Side-chain changes in a minibinder for a PadR family regulator

The target was a PadR family transcriptional regulator from Actinomycetes.

Target sequence: MPHGPVRVTEPLLAVLNALLEADDYELHGWAIMKTTGKSGPTIYKILERLAESGWVTSRWDTHTEPGKPRRRYYQLTGHGAASARQLIAQRQTKTATTTQVRLAFGWCRA

Starting binder sequence: MKREAREMARKIRMLKKRGKNTKDMDRLLEEYLRLLKRLDEEDLSGRERRRIFRRLEAPMPFLMEMFYHMWNSEDDDNQ

Predicted starting complex, target first:
Amino acid sequence: MPHGPVRVTEPLLAVLNALLEADDYELHGWAIMKTTGKSGPTIYKILERLAESGWVTSRWDTHTEPGKPRRRYYQLTGHGAASARQLIAQRQTKTATTTQVRLAFGWCRA
Amino acid sequence: MKREAREMARKIRMLKKRGKNTKDMDRLLEEYLRLLKRLDEEDLSGRERRRIFRRLEAPMPFLMEMFYHMWNSEDDDNQ
């Protein structure tokens, strides 16, 4: 099992990848939704769980343009970035191994 | 917080009149209202209450950005 407190899902991996690819590991909520293609409710719940686990912190934008809503930014912590990279690498290794085993031993016995 | 929820509900109705898909906004506002309802429960500890207040900070910023982009966008979501 991953050593983080968060269950690994495809939407979780999408959010982590988006943050890792962003400058300073930081994105606002709309940018995460557009980058991942996931819904606002889905992203909100993932970010809440990541914050509770210490992987993400959030802040309000310090600069607000007239007529635009104040944005909330989400950023991977140092622990979060390291943990996210380990999780993604671990997932990629496990997926490749599982696929290889299935192809070798699959339906040839049937 | 209740006033903000009513104002956002009105904004969502405005988007619906334009034919926009507001399903995600509806769900997120429901979550905000659910958190508000939990604050009215008598059995909350001080720690639980503070956690809920912290959680309440996030849904409305998402809703406001979603409204802003859908209202001011000429995108073809609804075309």

All structures and effects described here were computed, and none was measured by experiment.

Step 1. The starting binder served as the first template. E65S shortened a helix 3 glutamate that hydrogen-bonded to target H28 and the W30 backbone, lay against W30 and formed a salt bridge with R71. Predicted binding went down sharply, and the mutation was dropped. The variant could not be placed reliably on the target. Serine probably lacked the reach and charge to sustain this polar network.

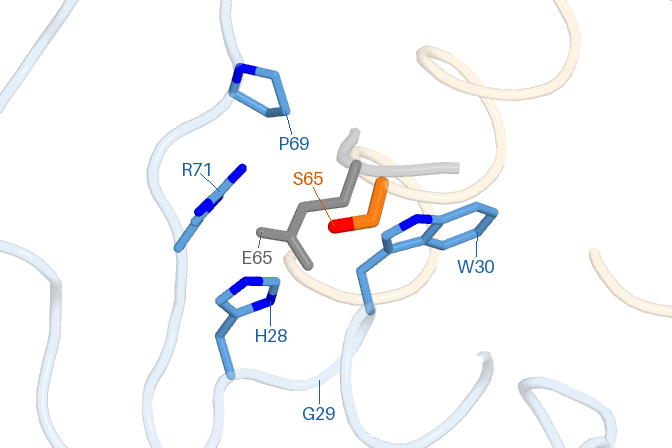
E65S, with the old side chain in gray, the new one in orange and target H28, G29, W30, P69 and R71 in blue. These views use one predicted model apiece and draw its polar contacts as dashes; the text counts only contacts that most of the models share.

Step 2. M64E put an acid in place of a helix 3 methionine that only grazed P69 in a target loop. For predicted binding, the mutation was inconsequential, and the template was unchanged. Glutamate made the same marginal contact, which suggested that neither side chain contributed much in this setting.

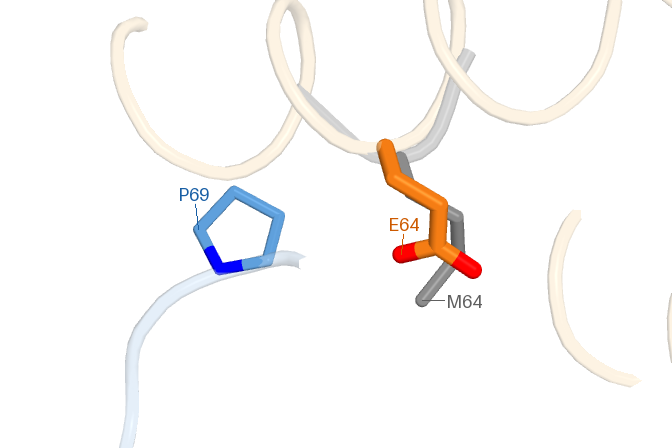
M64E beside target P69.

Step 3. R51V replaced a helix 3 arginine that formed a salt bridge with target E52. With valine introduced, the computed affinity held steady, and the template kept its arginine. Valine had no persistent contact with the target. The bridge seemed dispensable, as is common where water competes for charged groups.

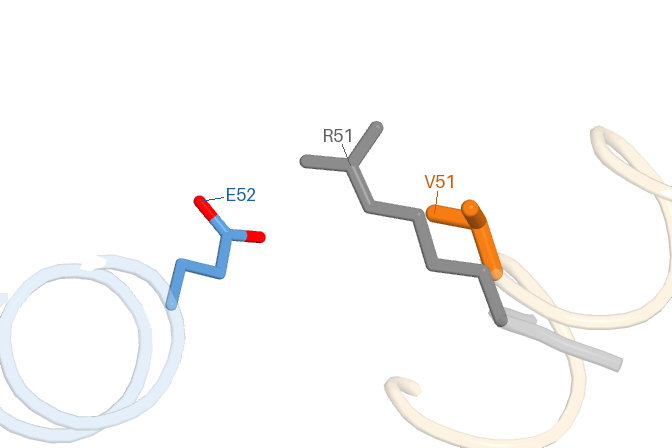
R51V beside target E52.

Step 4. E31W altered a helix 2 glutamate that rested on target Y44 and paired with the charge of K45. The variant was predicted to bind worse and was set aside. Its model gave no dependable binding geometry. Loss of the salt bridge or the bulk of the indole ring could have been responsible, and this step did not separate them.

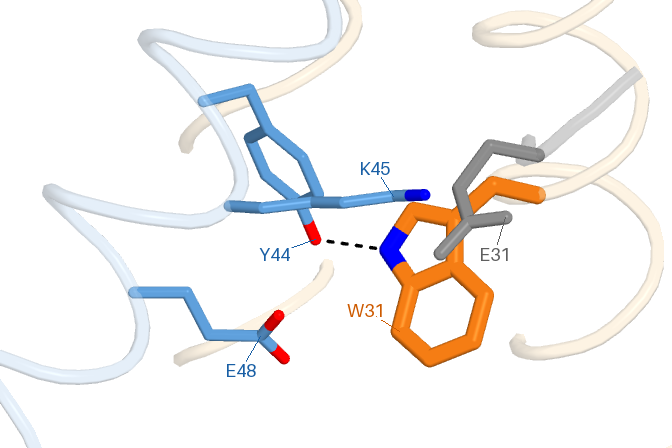
E31W with target Y44, K45 and E48.

Step 5. H69R exchanged a helix 3 histidine, which lay against target W30, for a long, positively charged side chain. Modelled binding went down, so histidine stayed. The new contacts were uncertain because the complex had no well-defined arrangement. Although arginine can stack on tryptophan, the compact histidine ring may have fitted this spot better.

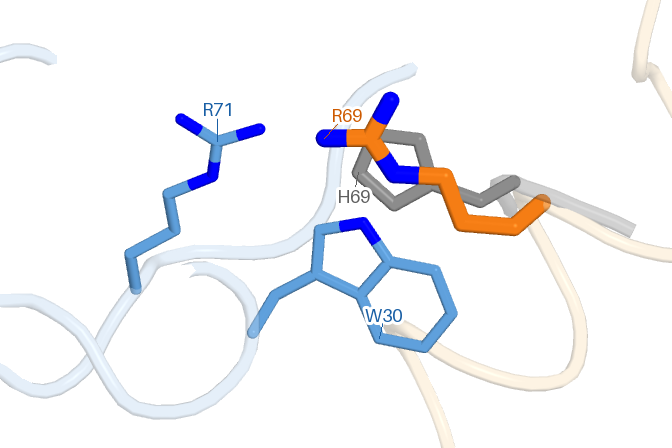
H69R with target W30 and R71.

Step 6. H69E gave the same neighbour of target W30 a negative charge. For predicted binding, this was harmful, and it was not retained. Again no trustworthy placement emerged. Since both charges had fared poorly, the likelier explanation was loss of the ring contact with the target tryptophan.

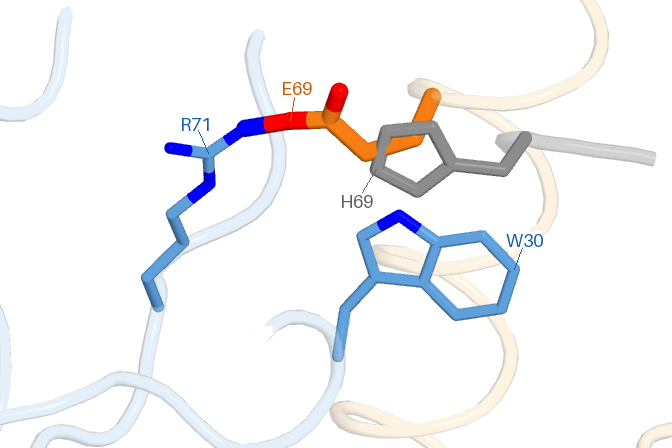
H69E with target W30 and R71.

Step 7. E57S trimmed a helix 3 glutamate that formed a salt bridge with R72 on a target strand. With serine introduced, the expected affinity was about the same, and the template stood. Serine merely brushed target W60 and R72, so this ion pair apparently added little.

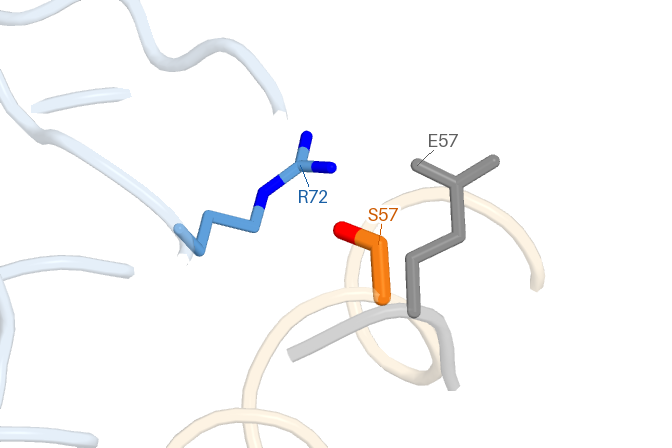
E57S beside target R72.

Step 8. A58M lengthened a helix 3 alanine whose only partner was target Y44. The variant was predicted to bind better and became the template. Methionine kept that contact and extended to target L47, E48 and Y74, while binder R51 and E57 gained packing against target E52 and R72, respectively. The flexible, nonpolar chain probably filled space that alanine had left empty between a target helix and strand.

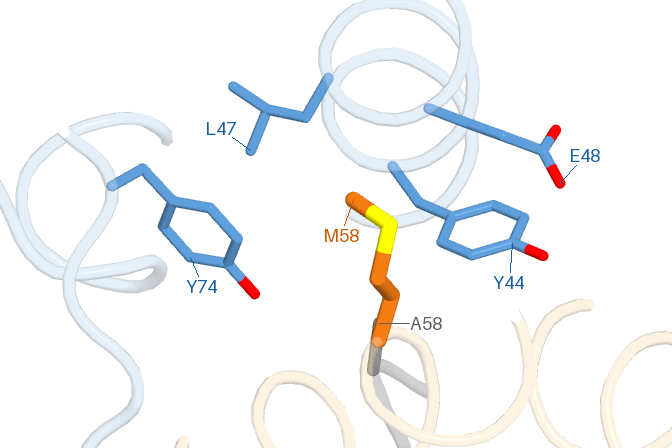
A58M among target Y44, L47, E48 and Y74.

Step 9. F62Y added a hydroxyl to a helix 3 phenylalanine nestled among target G29, M33, I43, Y44, L47 and Y74. Computed binding went down steeply, and the mutation was discarded. No reliable bound structure was obtained. This largely nonpolar pocket presumably had little room for the hydroxyl, or no partner to replace the water it would lose on burial.

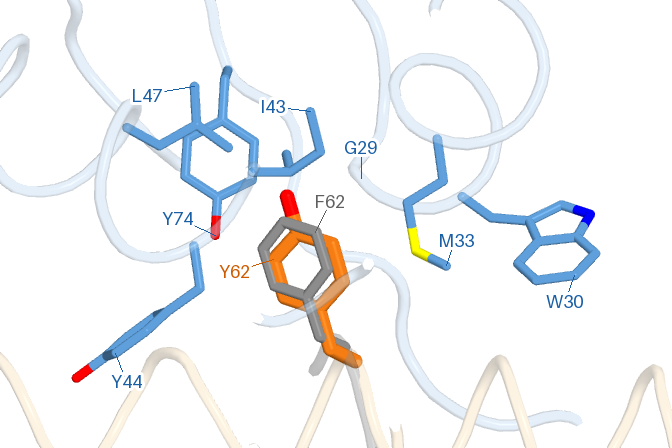
F62Y among target G29, W30, M33, I43, Y44, L47 and Y74.

Step 10. P59W placed the largest side chain at a helix 3 proline that touched target Y44. For modelled binding, the mutation was very harmful, and the template was left alone. The variant's position on the target was unresolved. A broad, rigid indole may have been too large for the space beside the target tyrosine.

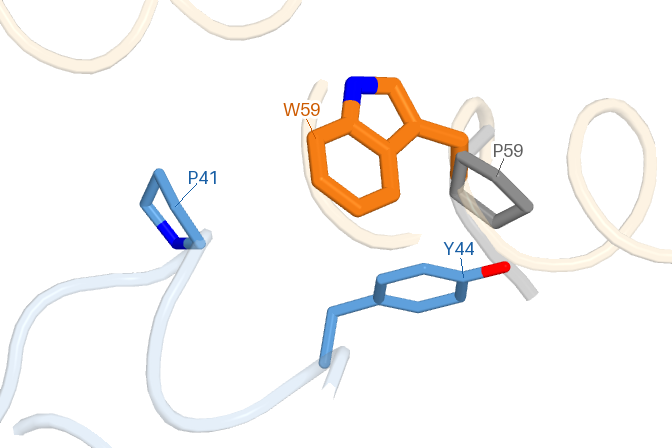
P59W with target P41 and Y44.

Step 11. D24L replaced a helix 2 aspartate, in contact with target P41, with a nonpolar residue of similar shape. With leucine introduced, the predicted affinity fell greatly, so aspartate remained. The model was too uncertain to show new contacts. Target P41 lay near the start of a helix, where exposed backbone amides often favor an acid, and leucine may have forfeited that attraction.

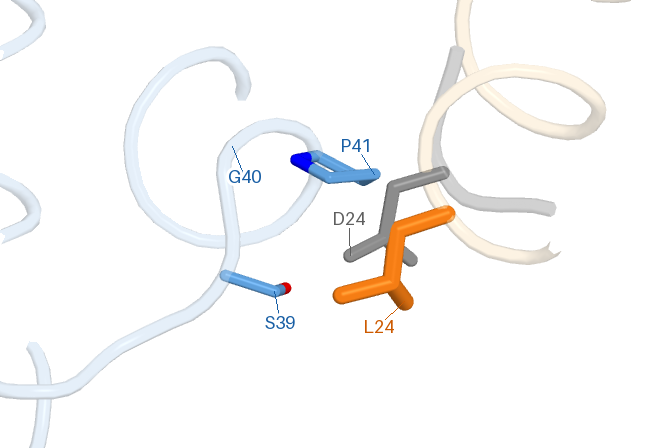
D24L with target S39, G40 and P41.

Step 12. Y68D removed a helix 3 aromatic ring that lay across target loop residues K68 and P69. The variant was predicted to bind worse and was not carried forward. Aspartate found no lasting partner, and binder R51 lost its packing against target E52. Despite its lysine, the loop seemed to gain more from a broad packing surface than from a short acid.

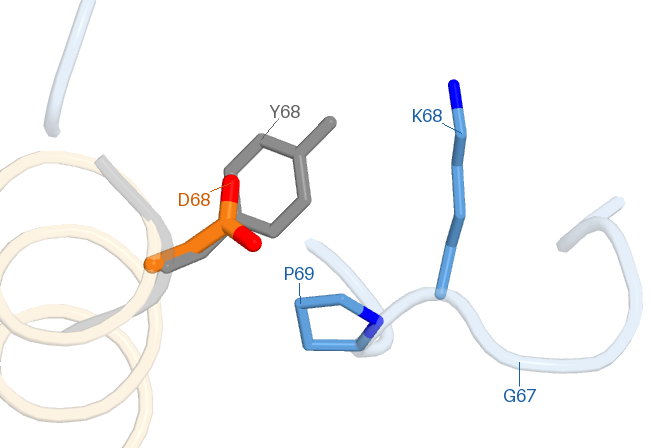
Y68D with target G67, K68 and P69.

Step 13. F62V shrank the phenylalanine that occupied the pocket of target G29, M33, I43, Y44, L47 and Y74. Predicted binding went down, and phenylalanine was kept. Valine reached only target M33, and binder R51 no longer rested against target E52. Nonpolar character alone appeared insufficient when the side chain was too short to fill the pocket.

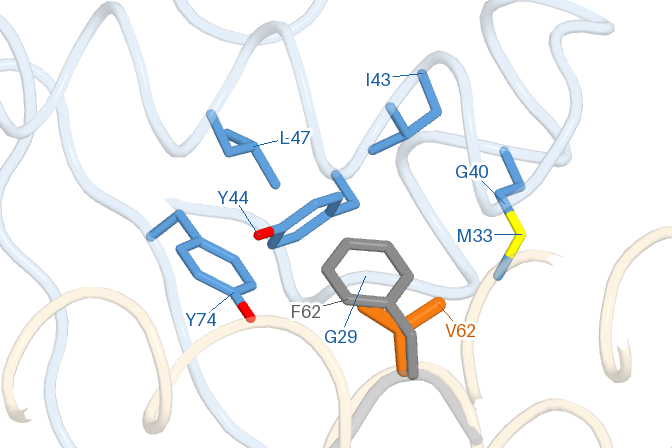
F62V among target G29, M33, G40, I43, Y44, L47 and Y74.

Step 14. E65D took one methylene from the glutamate that, in this template, hydrogen-bonded to target H28 and the G29 and W30 backbone and paired with R71. For computed binding, the mutation was detrimental, and it was rejected. Aspartate held on to target W30 and R71 but lost H28 and G29. Binder L28, R51 and E57 also lost packing contacts. With the charge conserved, the penalty pointed to a need for glutamate's length.

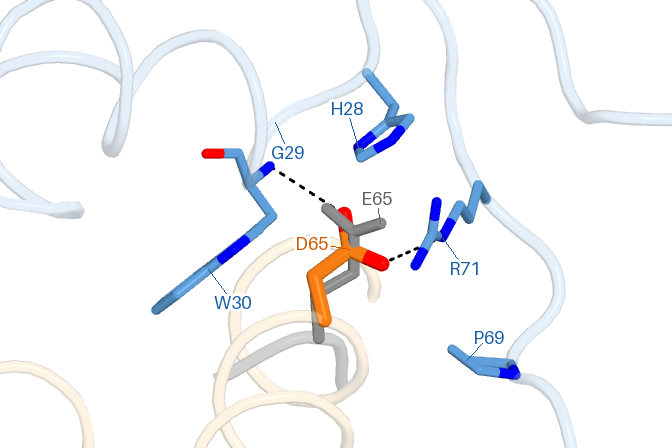
E65D with target H28, G29, W30, P69 and R71.

Step 15. P61G removed a helix 3 proline ring that pressed against target strand residues W60 and R72. With glycine introduced, the predicted affinity rose greatly, and the mutation joined A58M in the template. Glycine scarcely touched either residue, but binder E57 gained packing and a hydrogen bond with target W60, and binder F62 reached target G40. Binder R51 and R55 lost packing against target E52 and E48, respectively. Removing proline may have relieved crowding or helix distortion and let its neighbours settle more closely.

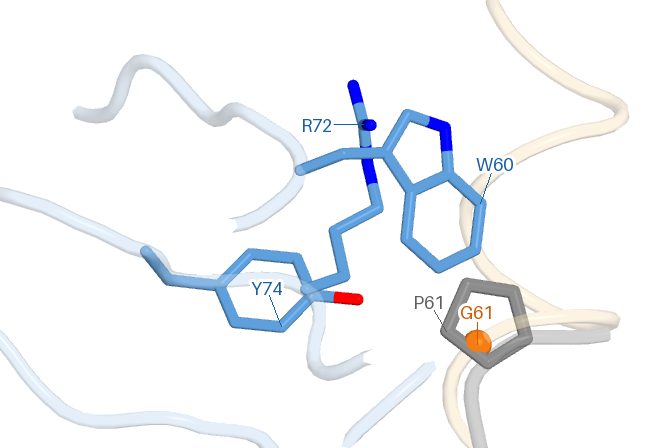
P61G with target W60, R72 and Y74.

Step 16. M58R put a charge where methionine contacted target Y44, L47, E48 and Y74. The variant was predicted to bind far worse, so methionine stayed. Arginine touched the same residues, so the contacts alone did not explain the result. It formed no salt bridge with target E48, and partly burying an unpaired charge was a plausible cost.

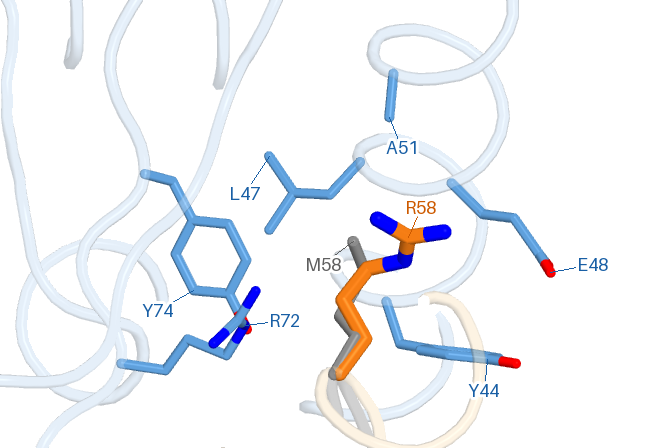
M58R among target Y44, L47, E48, A51, R72 and Y74.

Step 17. P59R replaced the proline beside target Y44 with arginine. Modelled binding went down sharply, and the mutation was abandoned. Arginine retained the Y44 contact and formed a salt bridge with target E48, while binder H69 gained a hydrogen bond to target R71. However, binder L28 lost target G40 and P41, and binder M58 lost target Y44. Accommodating the long side chain probably cost more in packing than the new polar bonds repaid.

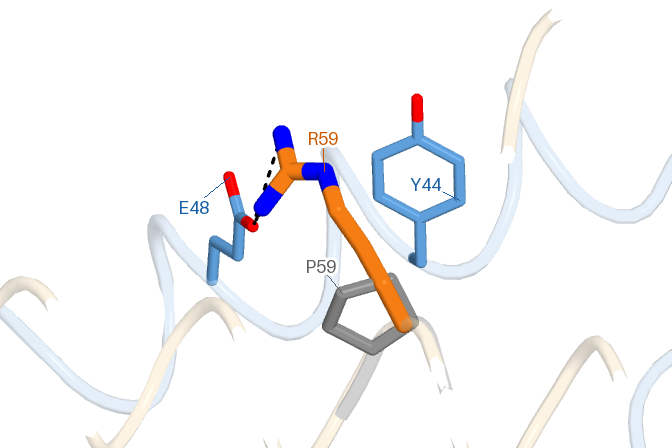
P59R with target Y44 and E48.

Step 18. E57F substituted an aromatic ring for the glutamate that now lay against target W60 and R72, with a hydrogen bond to the former and a salt bridge to the latter. For predicted binding, this made little difference, and glutamate was retained. Phenylalanine rested on both residues without the polar bonds. Its packing may have offset their loss, or the position may simply have mattered little, as E57S had suggested.

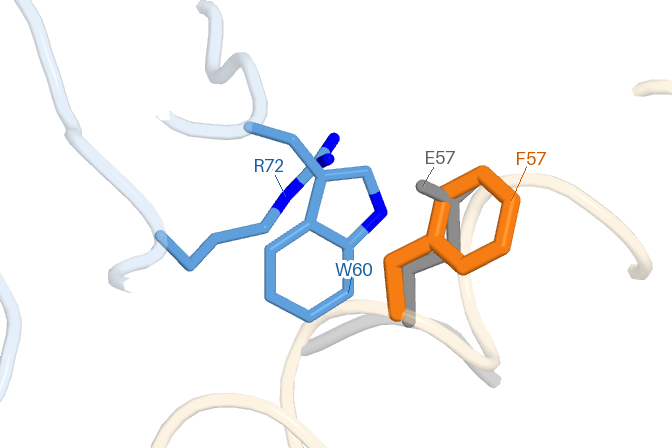
E57F with target W60 and R72.

Step 19. P59I exchanged the proline touching target Y44 for a branched, nonpolar residue. With isoleucine introduced, the computed affinity rose, and the mutation was kept. Its partner was still target Y44, but binder R54 now formed salt bridges with target E48 and E52 and touched A51, while binder E31 lost contact with target Y44. Isoleucine may have allowed a more regular helix without the bulk of tryptophan or the length and charge of arginine.

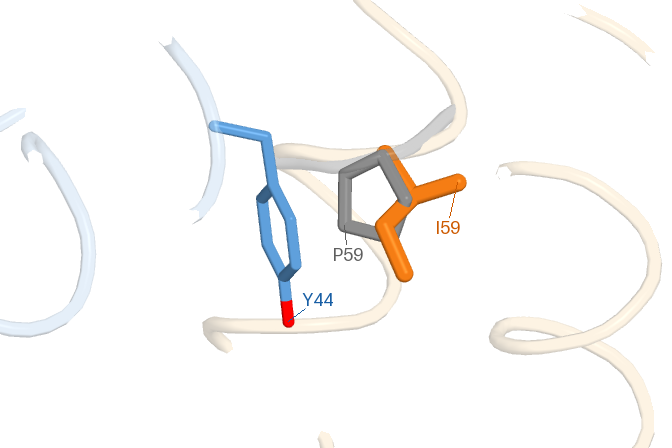
P59I beside target Y44.

The best design in the series carried A58M+P59I+P61G. It was predicted to bind far better than the starting binder, and its interface was modelled with confidence.

Final binder sequence: MKREAREMARKIRMLKKRGKNTKDMDRLLEEYLRLLKRLDEEDLSGRERRRIFRRLEMIMGFLMEMFYHMWNSEDDDNQ

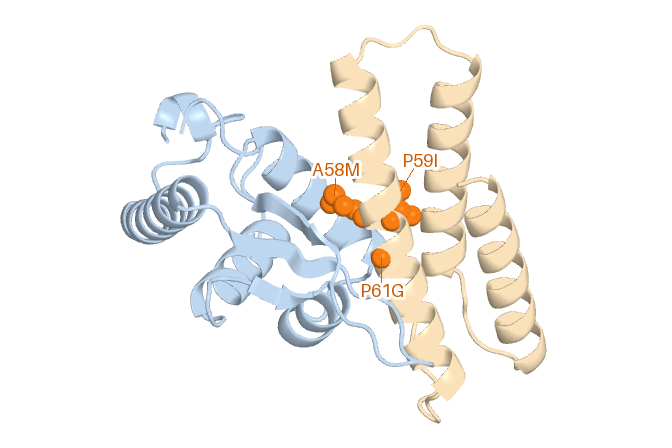
The whole final complex, with the target in pale blue, the binder in pale orange and the side chains that differ from the start as orange spheres.

Overall, the predictions favored an interface carried mainly by binder helix 3. At its centre they preferred phenylalanine at 62 for the pocket around target M33, I43, L47 and Y74, methionine at 58 beside it, and a moderately sized nonpolar residue, isoleucine, at 59 against target Y44. Binder position 65 called for the full reach of glutamate to engage target H28, R71 and the G29 and W30 backbone. At binder position 61, glycine was strongly preferred to proline.

Around this core, the predictions favored keeping the rings of binder Y68 on target K68 and P69 and of binder H69 on target W30, along with binder D24 near target P41. Binder positions 51, 57 and 64 tolerated the substitutions tried. The changes the models disfavored in the binder were a hydroxyl or a small residue at 62, a shorter side chain at 65, arginine at 58 or 59, tryptophan at 31 or 59, leucine at 24, aspartate at 68 and either charge at 69. A new salt bridge was not expected to make up for disturbed packing in the core.